User: The surface this binder covers spans helices, a loop and an exposed strand on a K Homology domain-containing protein from Alphaproteobacteria. The binder is a 94-residue minibinder.

Target: MIPRENLRQGDRIRAYILDMREEVRGPQIFLSRASNDFMAKLFTQEVPEIYDGIIEIKAVAREPGSRAKISVLSRDTSIDPVGACVGLRGSRVQAVVGELQGEKIEIIPFVEDPVGFVVNALAPAEVAKVLMDEVANRMEVVVPDDQLSLAIGRRGQNVRLASQLTGWYIDILTEAEESEKRQEEIKTRSSRFIEALNIDDVIAHLLVAEGFVML

Starting binder: MLSFIEEKENDDIKAEAFLWKDEKTGFWMIIIEVEFKEGLKELGKILTNNGDGTFQYARSIYAKNEEEAIEIAKKQLKKIFEKYVEKIKEYKKQ

Structure prediction before any mutation:
Amino acid sequence: MIPRENLRQGDRIRAYILDMREEVRGPQIFLSRASNDFMAKLFTQEVPEIYDGIIEIKAVAREPGSRAKISVLSRDTSIDPVGACVGLRGSRVQAVVGELQGEKIEIIPFVEDPVGFVVNALAPAEVAKVLMDEVANRMEVVVPDDQLSLAIGRRGQNVRLASQLTGWYIDILTEAEESEKRQEEIKTRSSRFIEALNIDDVIAHLLVAEGFVML
Amino acid sequence: MLSFIEEKENDDIKAEAFLWKDEKTGFWMIIIEVEFKEGLKELGKILTNNGDGTFQYARSIYAKNEEEAIEIAKKQLKKIFEKYVEKIKEYKKQ
């Protein structure tokens, strides 16, 4: 007999039923509660505006059983997509949380400006500034010292989810780390000027501080 | 995915390095966490300027393969560990 004989208890039967999406095939259908599509389906079920196509789910990023971010956009400017997904007193988002046994879900407003979207995706951390490198598809996000743990999260959970949600490479720096990085860049460029032009250290630092990087 | 790479530890602090590869994009992220040992949490709050007394580091990197990413992570772990060893040393001189 297949392993399902031991699943006559309600909890195990419920888990197999939750794995039965329309597109899944085969007798070894496993619980796919961990998939991003499962969360999107739960929100579609709970939020009529999503089912009706008024609100679009732009992306989902999950660490199943722990934390998730979902970005949403309304095609109707009179509808707050985050509010619709949260529901009255949080009733809609809490229904999804309950189905996922307490997974923490953050609903992120999608915006076209990638800097704004990354800042939103790093919630609940406060961001001081962002330096975007569009060529490298990278953002350096500077946060106050006391926001560093929130921005990164334990084992990088928050920044990893934000990166997955937005598709950007994200570096998190404090203001002190940014200053240290800038000083190291000055030293490196000054050393190149000293070696290439045979000038003293003070002159090389002045050239780097004025933005000269040619060599 | 998320892999533990290495830890460094002395009587005062423990530092751990993790490497994360986003399977969708293929880029790498180095994550380092520094934690102050039992009895030193107030010192940790001072030296990290952080209410939970820990330091965290997250940087995305380019690497040709996992071996290169691991080497970058280990070098950065050493740098950060030594930075906090020196911070503790300087504080104790006061």

How do they meet?

Advisor: The binder's sheet lies over the target's Arg155 loop and the helix carrying Arg160, while its fourth strand pairs with the target strand around Ile172. Every structure and outcome here is computed; nothing is measured. Each step mutates the parent, the best binder so far.

User: Take Ile31→Val/Gln56→His/Tyr57→Arg. Ile31 rests on target Arg155, Gly156 and Arg160, Gln56 hydrogen-bonds to target Ser149 and Gly153, and Tyr57 grazes the interface. Does binding drop?

Advisor: Yes, predicted binding drops sharply, and no reliable pose emerges. Lost packing or hydrogen bonds could be responsible, but the three mutations cannot be separated.

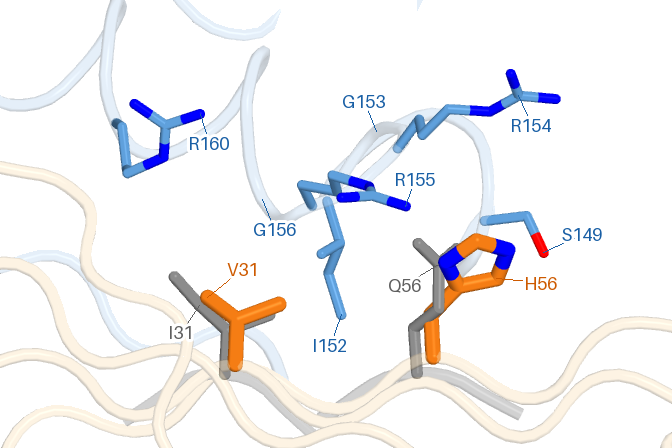
Gln56→His and Ile31→Val near target Ser149, Ile152, Arg155 and Arg160, with old side chains gray, new ones orange and target residues blue. In every panel, a dashed line is a polar contact in that particular model; the description keeps to bonds found in a majority of the models.

User: Ile61 only brushes target Arg138. What does Ile61→Glu do to the interaction?

Advisor: Nothing notable; the predicted interaction holds. Glu61 finds no steady partner despite the nearby positive charge, and the parent stays.

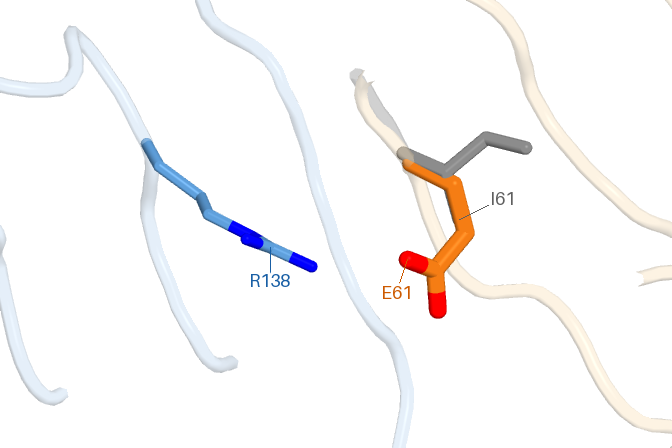
Ile61→Glu beside target Arg138.

User: Phe27 packs against target Tyr169. Would Phe27→Met bind better or worse than the parent?

Advisor: Far better in the prediction, so it becomes the parent. Met27 still meets Tyr169, and binder Ser60 gains a hydrogen bond to the backbone of target Ile170. A flexible side chain may let the neighboring strands settle together more closely than a rigid ring does.

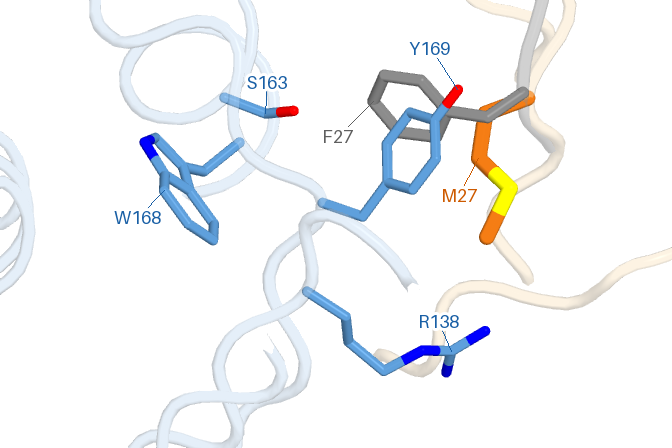
Phe27→Met with target Arg138, Ser163, Trp168 and Tyr169.

User: Does Trp20→Asp/Glu33→Asp/Ser60→Asn make a weaker binder? Trp20 covers target Arg160 and Gln164, Glu33 hydrogen-bonds to target Arg155's backbone, and Ser60 bonds to target Arg138, Ile170 and Asp171.

Advisor: Yes, a much weaker one as modelled, with no dependable placement. Removing a large ring and shortening an acid are both plausible costs, though this step isolates neither.

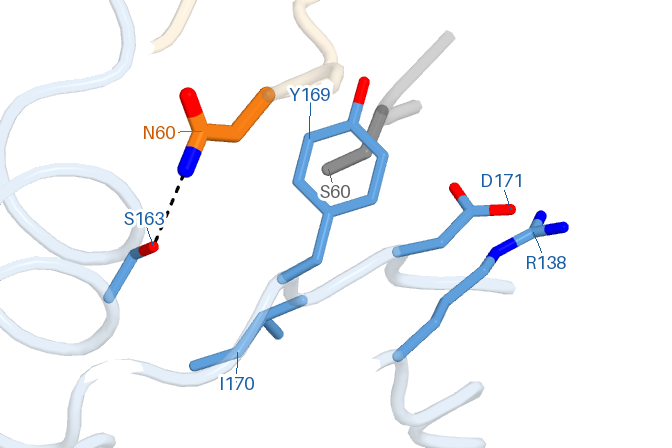
Ser60→Asn near target Arg138, Tyr169, Ile170 and Asp171.

User: Describe how Glu33→Asp alone compares with the parent, where Glu33 both packs against and bonds to target Arg155.

Advisor: It is predicted to bind far more weakly, without a convincing pose. Aspartate keeps the charge but is one carbon shorter, so reach to the target backbone probably matters. This mutation could suffice to explain the previous step.

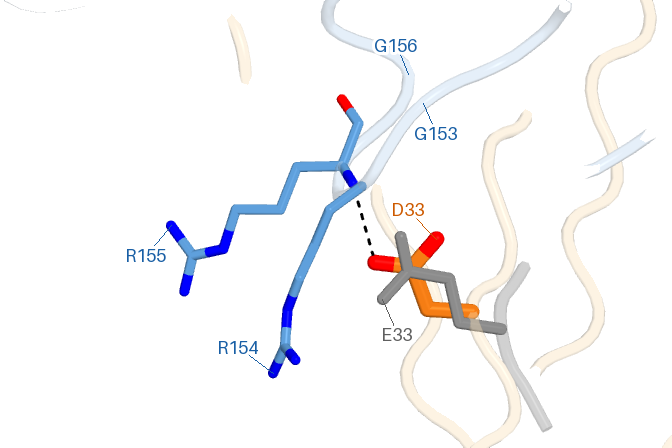
Glu33→Asp beside the target loop from Gly153 to Gly156.

User: Judge Leu2→Met/Glu35→Lys/Arg59→Asn. Leu2 touches target Arg155 and Arg160, while Glu35 and Arg59 form salt bridges with target Arg154 and Glu177, respectively. Does binding drop?

Advisor: Yes, computed binding drops steeply, leaving the pose uncertain. Both salt-bridging side chains are replaced, and Lys35 might repel Arg154, but each mutation's share is unknown.

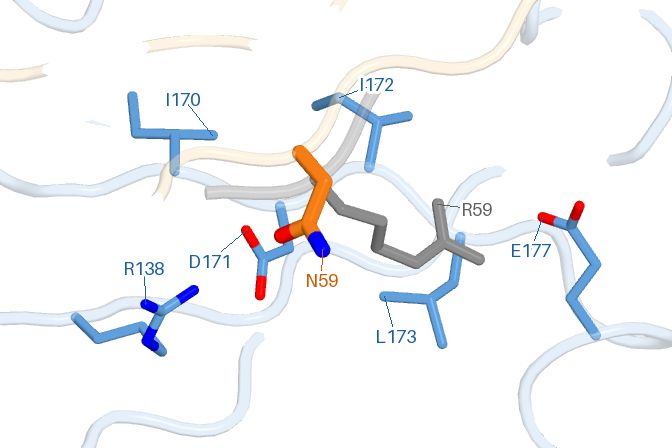
Arg59→Asn near target Asp171, Ile172, Leu173 and Glu177.

User: Lys92, in the binder's second helix, has no steady target contact. Say what Lys92→Leu does.

Advisor: It loosens the predicted interaction. Leu92 makes no steady contact either, so the interface offers no explanation.

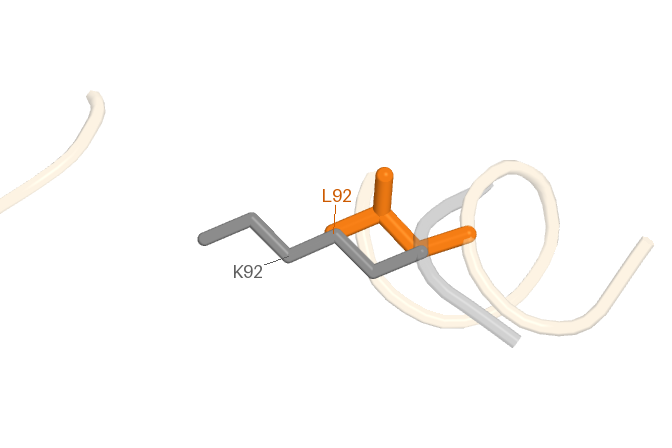
Lys92→Leu, with no target residue close enough to draw.

User: Would Ile31→Lys/Glu33→Asp/Thr54→Ser bind better or worse? Ile31 and Glu33 sit against the target's Arg155 loop, and Thr54 skims target Ser149.

Advisor: Far worse, the prediction says, with no trustworthy arrangement. Asp33 is already costly alone, so this reveals little about the other two.

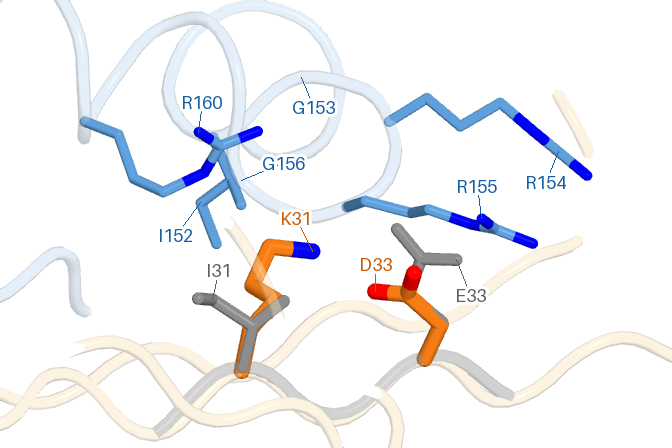
Ile31→Lys and Glu33→Asp, overlaid on the parent's pose, near target Arg154, Arg155 and Arg160.

User: Might Glu35→Ala/Tyr57→Val/Ser60→Thr weaken the binder? Glu35 pairs with target Arg154, Tyr57 lightly touches target Ile152 and Glu177, and Ser60 bonds to target Arg138, Ile170 and Asp171.

Advisor: Yes, it is a weaker binder in the model. Ala35 loses the salt bridge, and Val57 only brushes Ile152. Thr60 still bonds to Arg138 and Asp171 and packs against target Tyr169, but loses the Ile170 bond. Binder Thr25 gains a hydrogen bond to Tyr169, yet the losses apparently outweigh the gains.

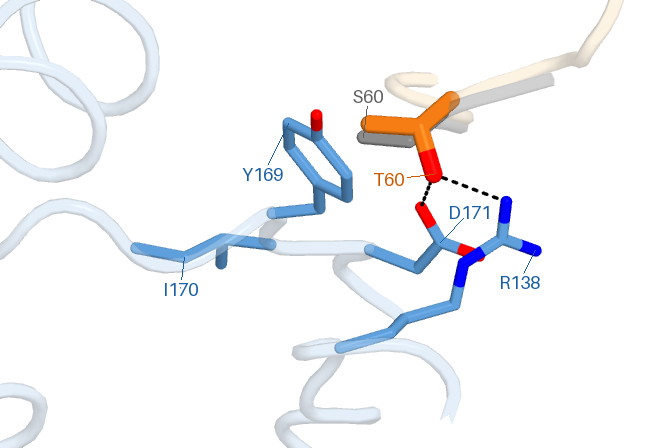
Ser60→Thr with target Arg138, Tyr169, Ile170 and Asp171.

User: How does Asp22→Phe/Gln56→Tyr/Ser60→Asn compare? Asp22 hardly reaches target Gln164, Gln56 bonds to target Ser149 and Gly153, and Ser60 has the bonds just described.

Advisor: It is predicted to bind more tightly and becomes the parent. Phe22 packs against target Ser163 and Tyr169, and Tyr56 trades hydrogen bonds for packing across target Ser149, Ile152 and Gly153. Asn60 keeps serine's bonds, adds another to target Asp171 and touches Tyr169. Elsewhere, binder Met29 and Ile31 gain contact with target Arg160, Thr25 bonds to Tyr169, and Asp52 loses its bond to Ser149. Broader coverage probably helps, though no single mutation can take the credit.

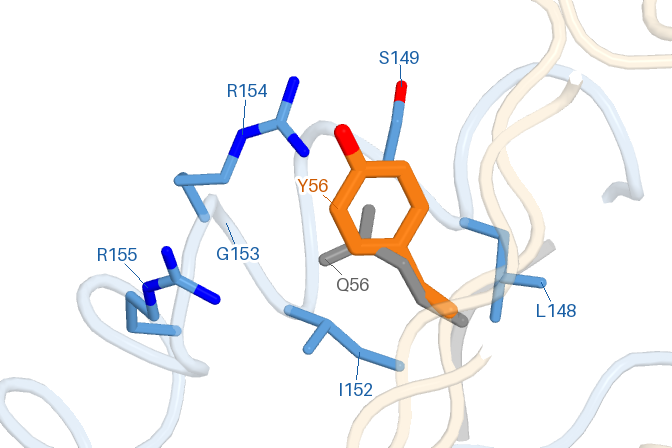
Gln56→Tyr near target Ser149, Ile152 and Gly153.

User: Judge Ile31→Lys alone, with Ile31 nestled against target Arg155, Gly156 and Arg160. Does binding drop?

Advisor: Yes, predicted binding falls greatly, and no credible pose remains. Isoleucine can pack against the arginines' hydrocarbon stems, whereas lysine likely brings an unwelcome positive charge between them.

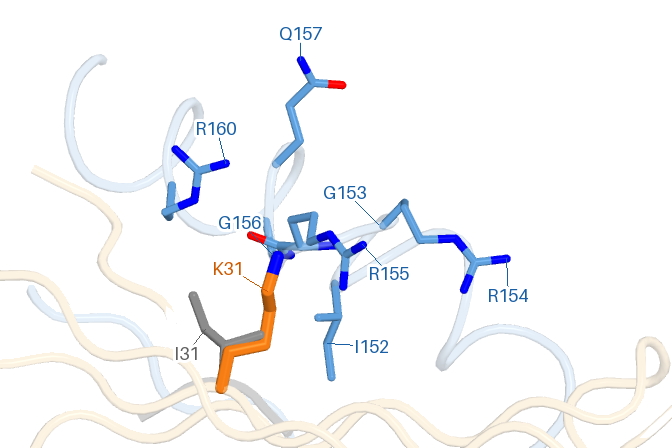
Ile31→Lys, overlaid on the parent's pose, near target Arg155, Gly156 and Arg160.

User: Trp20 lies against target Arg160. What does Trp20→Ala do?

Advisor: It loosens the modelled interaction. Ala20 scarcely reaches Arg160, which suggests that the broad indole ring supplies packing a methyl group cannot.

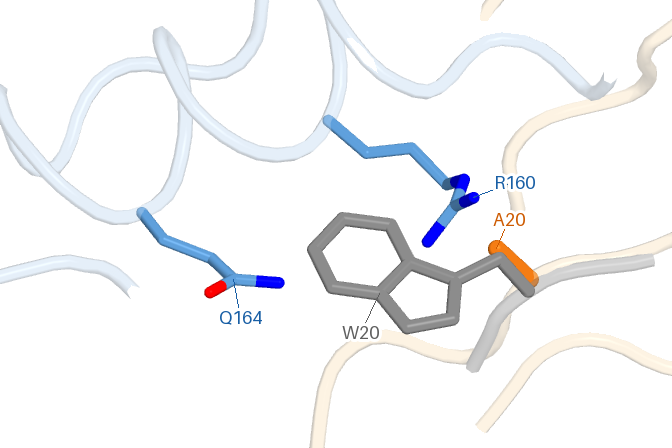
Trp20→Ala with target Arg160 and Gln164.

User: Lys83 forms a salt bridge with target Glu180. Would Lys83→Arg bind better or worse?

Advisor: Neither; it is predicted to be about the same, and the parent stays. Arg83 keeps the bridge, so either positive side chain seems to serve.

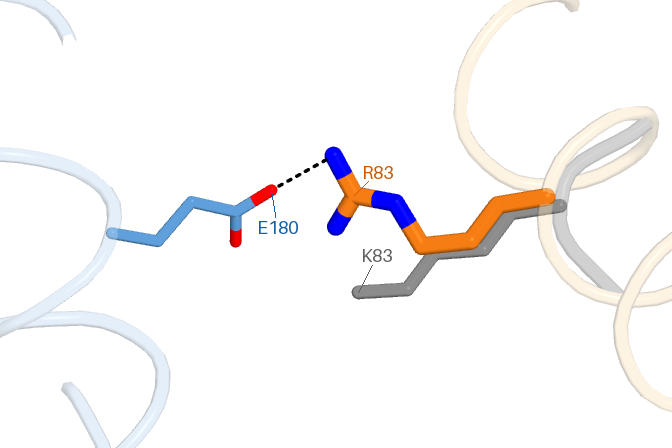
Lys83→Arg beside target Glu180.

User: Asn49, in a binder loop, touches and hydrogen-bonds to target Asp145. Does Asn49→Leu make a weaker binder?

Advisor: Not weaker; it is predicted to be stronger, and becomes the parent. Leu49 gives up the hydrogen bond but still packs against Asp145. Perhaps that bond gains little over bonding to water, although the contacts do not explain the improvement.

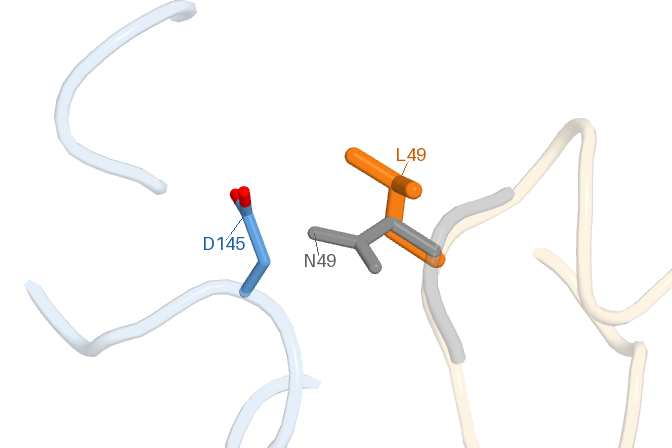
Asn49→Leu beside target Asp145.

User: Gly51, in the same loop, has no steady target contact. Describe how Gly51→Pro compares with the parent.

Advisor: It binds more weakly in the prediction. Pro51 just grazes target Asp146 and Ser149, while binder Trp20 loses its packing against target Gln164. Proline may restrict the loop and shift how the binder sits.

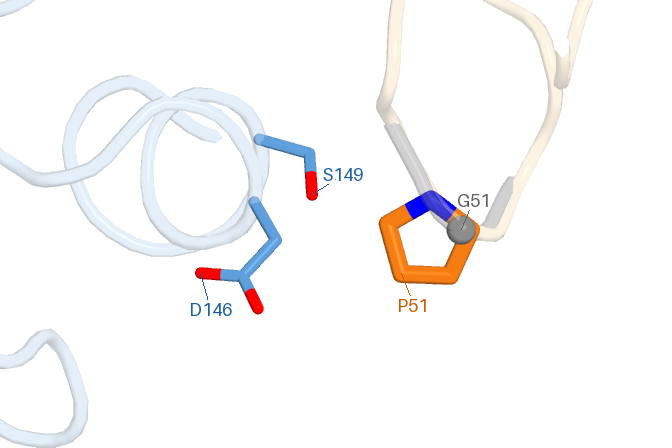
Gly51→Pro near target Asp146 and Ser149.

User: Which design is best overall?

Advisor: The one carrying Asp22→Phe/Phe27→Met/Asn49→Leu/Gln56→Tyr/Ser60→Asn. It is predicted to bind far better than the start, with a confidently modelled interface.

Final binder: MLSFIEEKENDDIKAEAFLWKFEKTGMWMIIIEVEFKEGLKELGKILTLNGDGTFYYARNIYAKNEEEAIEIAKKQLKKIFEKYVEKIKEYKKQ

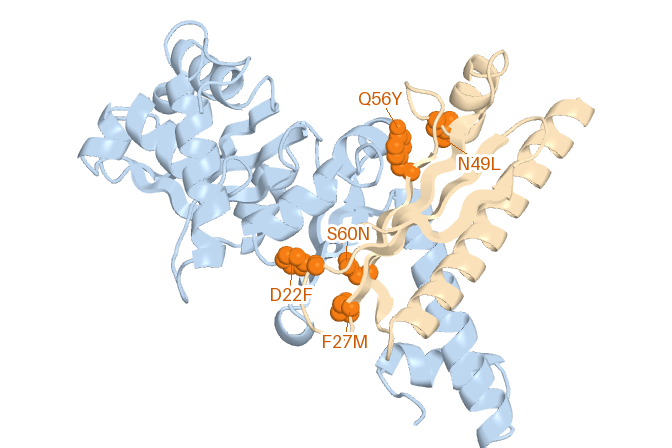
The final complex, with the target pale blue, the binder pale orange and side chains that differ from the start as orange spheres.

User: What does this target want from a binder?

Advisor: Around the target's Arg155 and Arg160, the predictions favor hydrophobic packing and an acid with enough reach: isoleucine at binder position 31, a large ring at 20 and glutamate at 33. Against target Tyr169, they prefer methionine to phenylalanine at 27. Phe22, Tyr56 and Asn60 are favored as a group, and leucine is favored over asparagine at 49.

The modelled interface also rests on backbone pairing between binder Ala58 and target Ile172, and on positive residues such as binder Arg59 facing target Glu177. Position 83 accepts lysine or arginine.

The predictions argue against lysine at 31, aspartate at 33, alanine at 20 and proline at 51. They also disfavor leucine at 92, even though that position makes no steady contact with the target.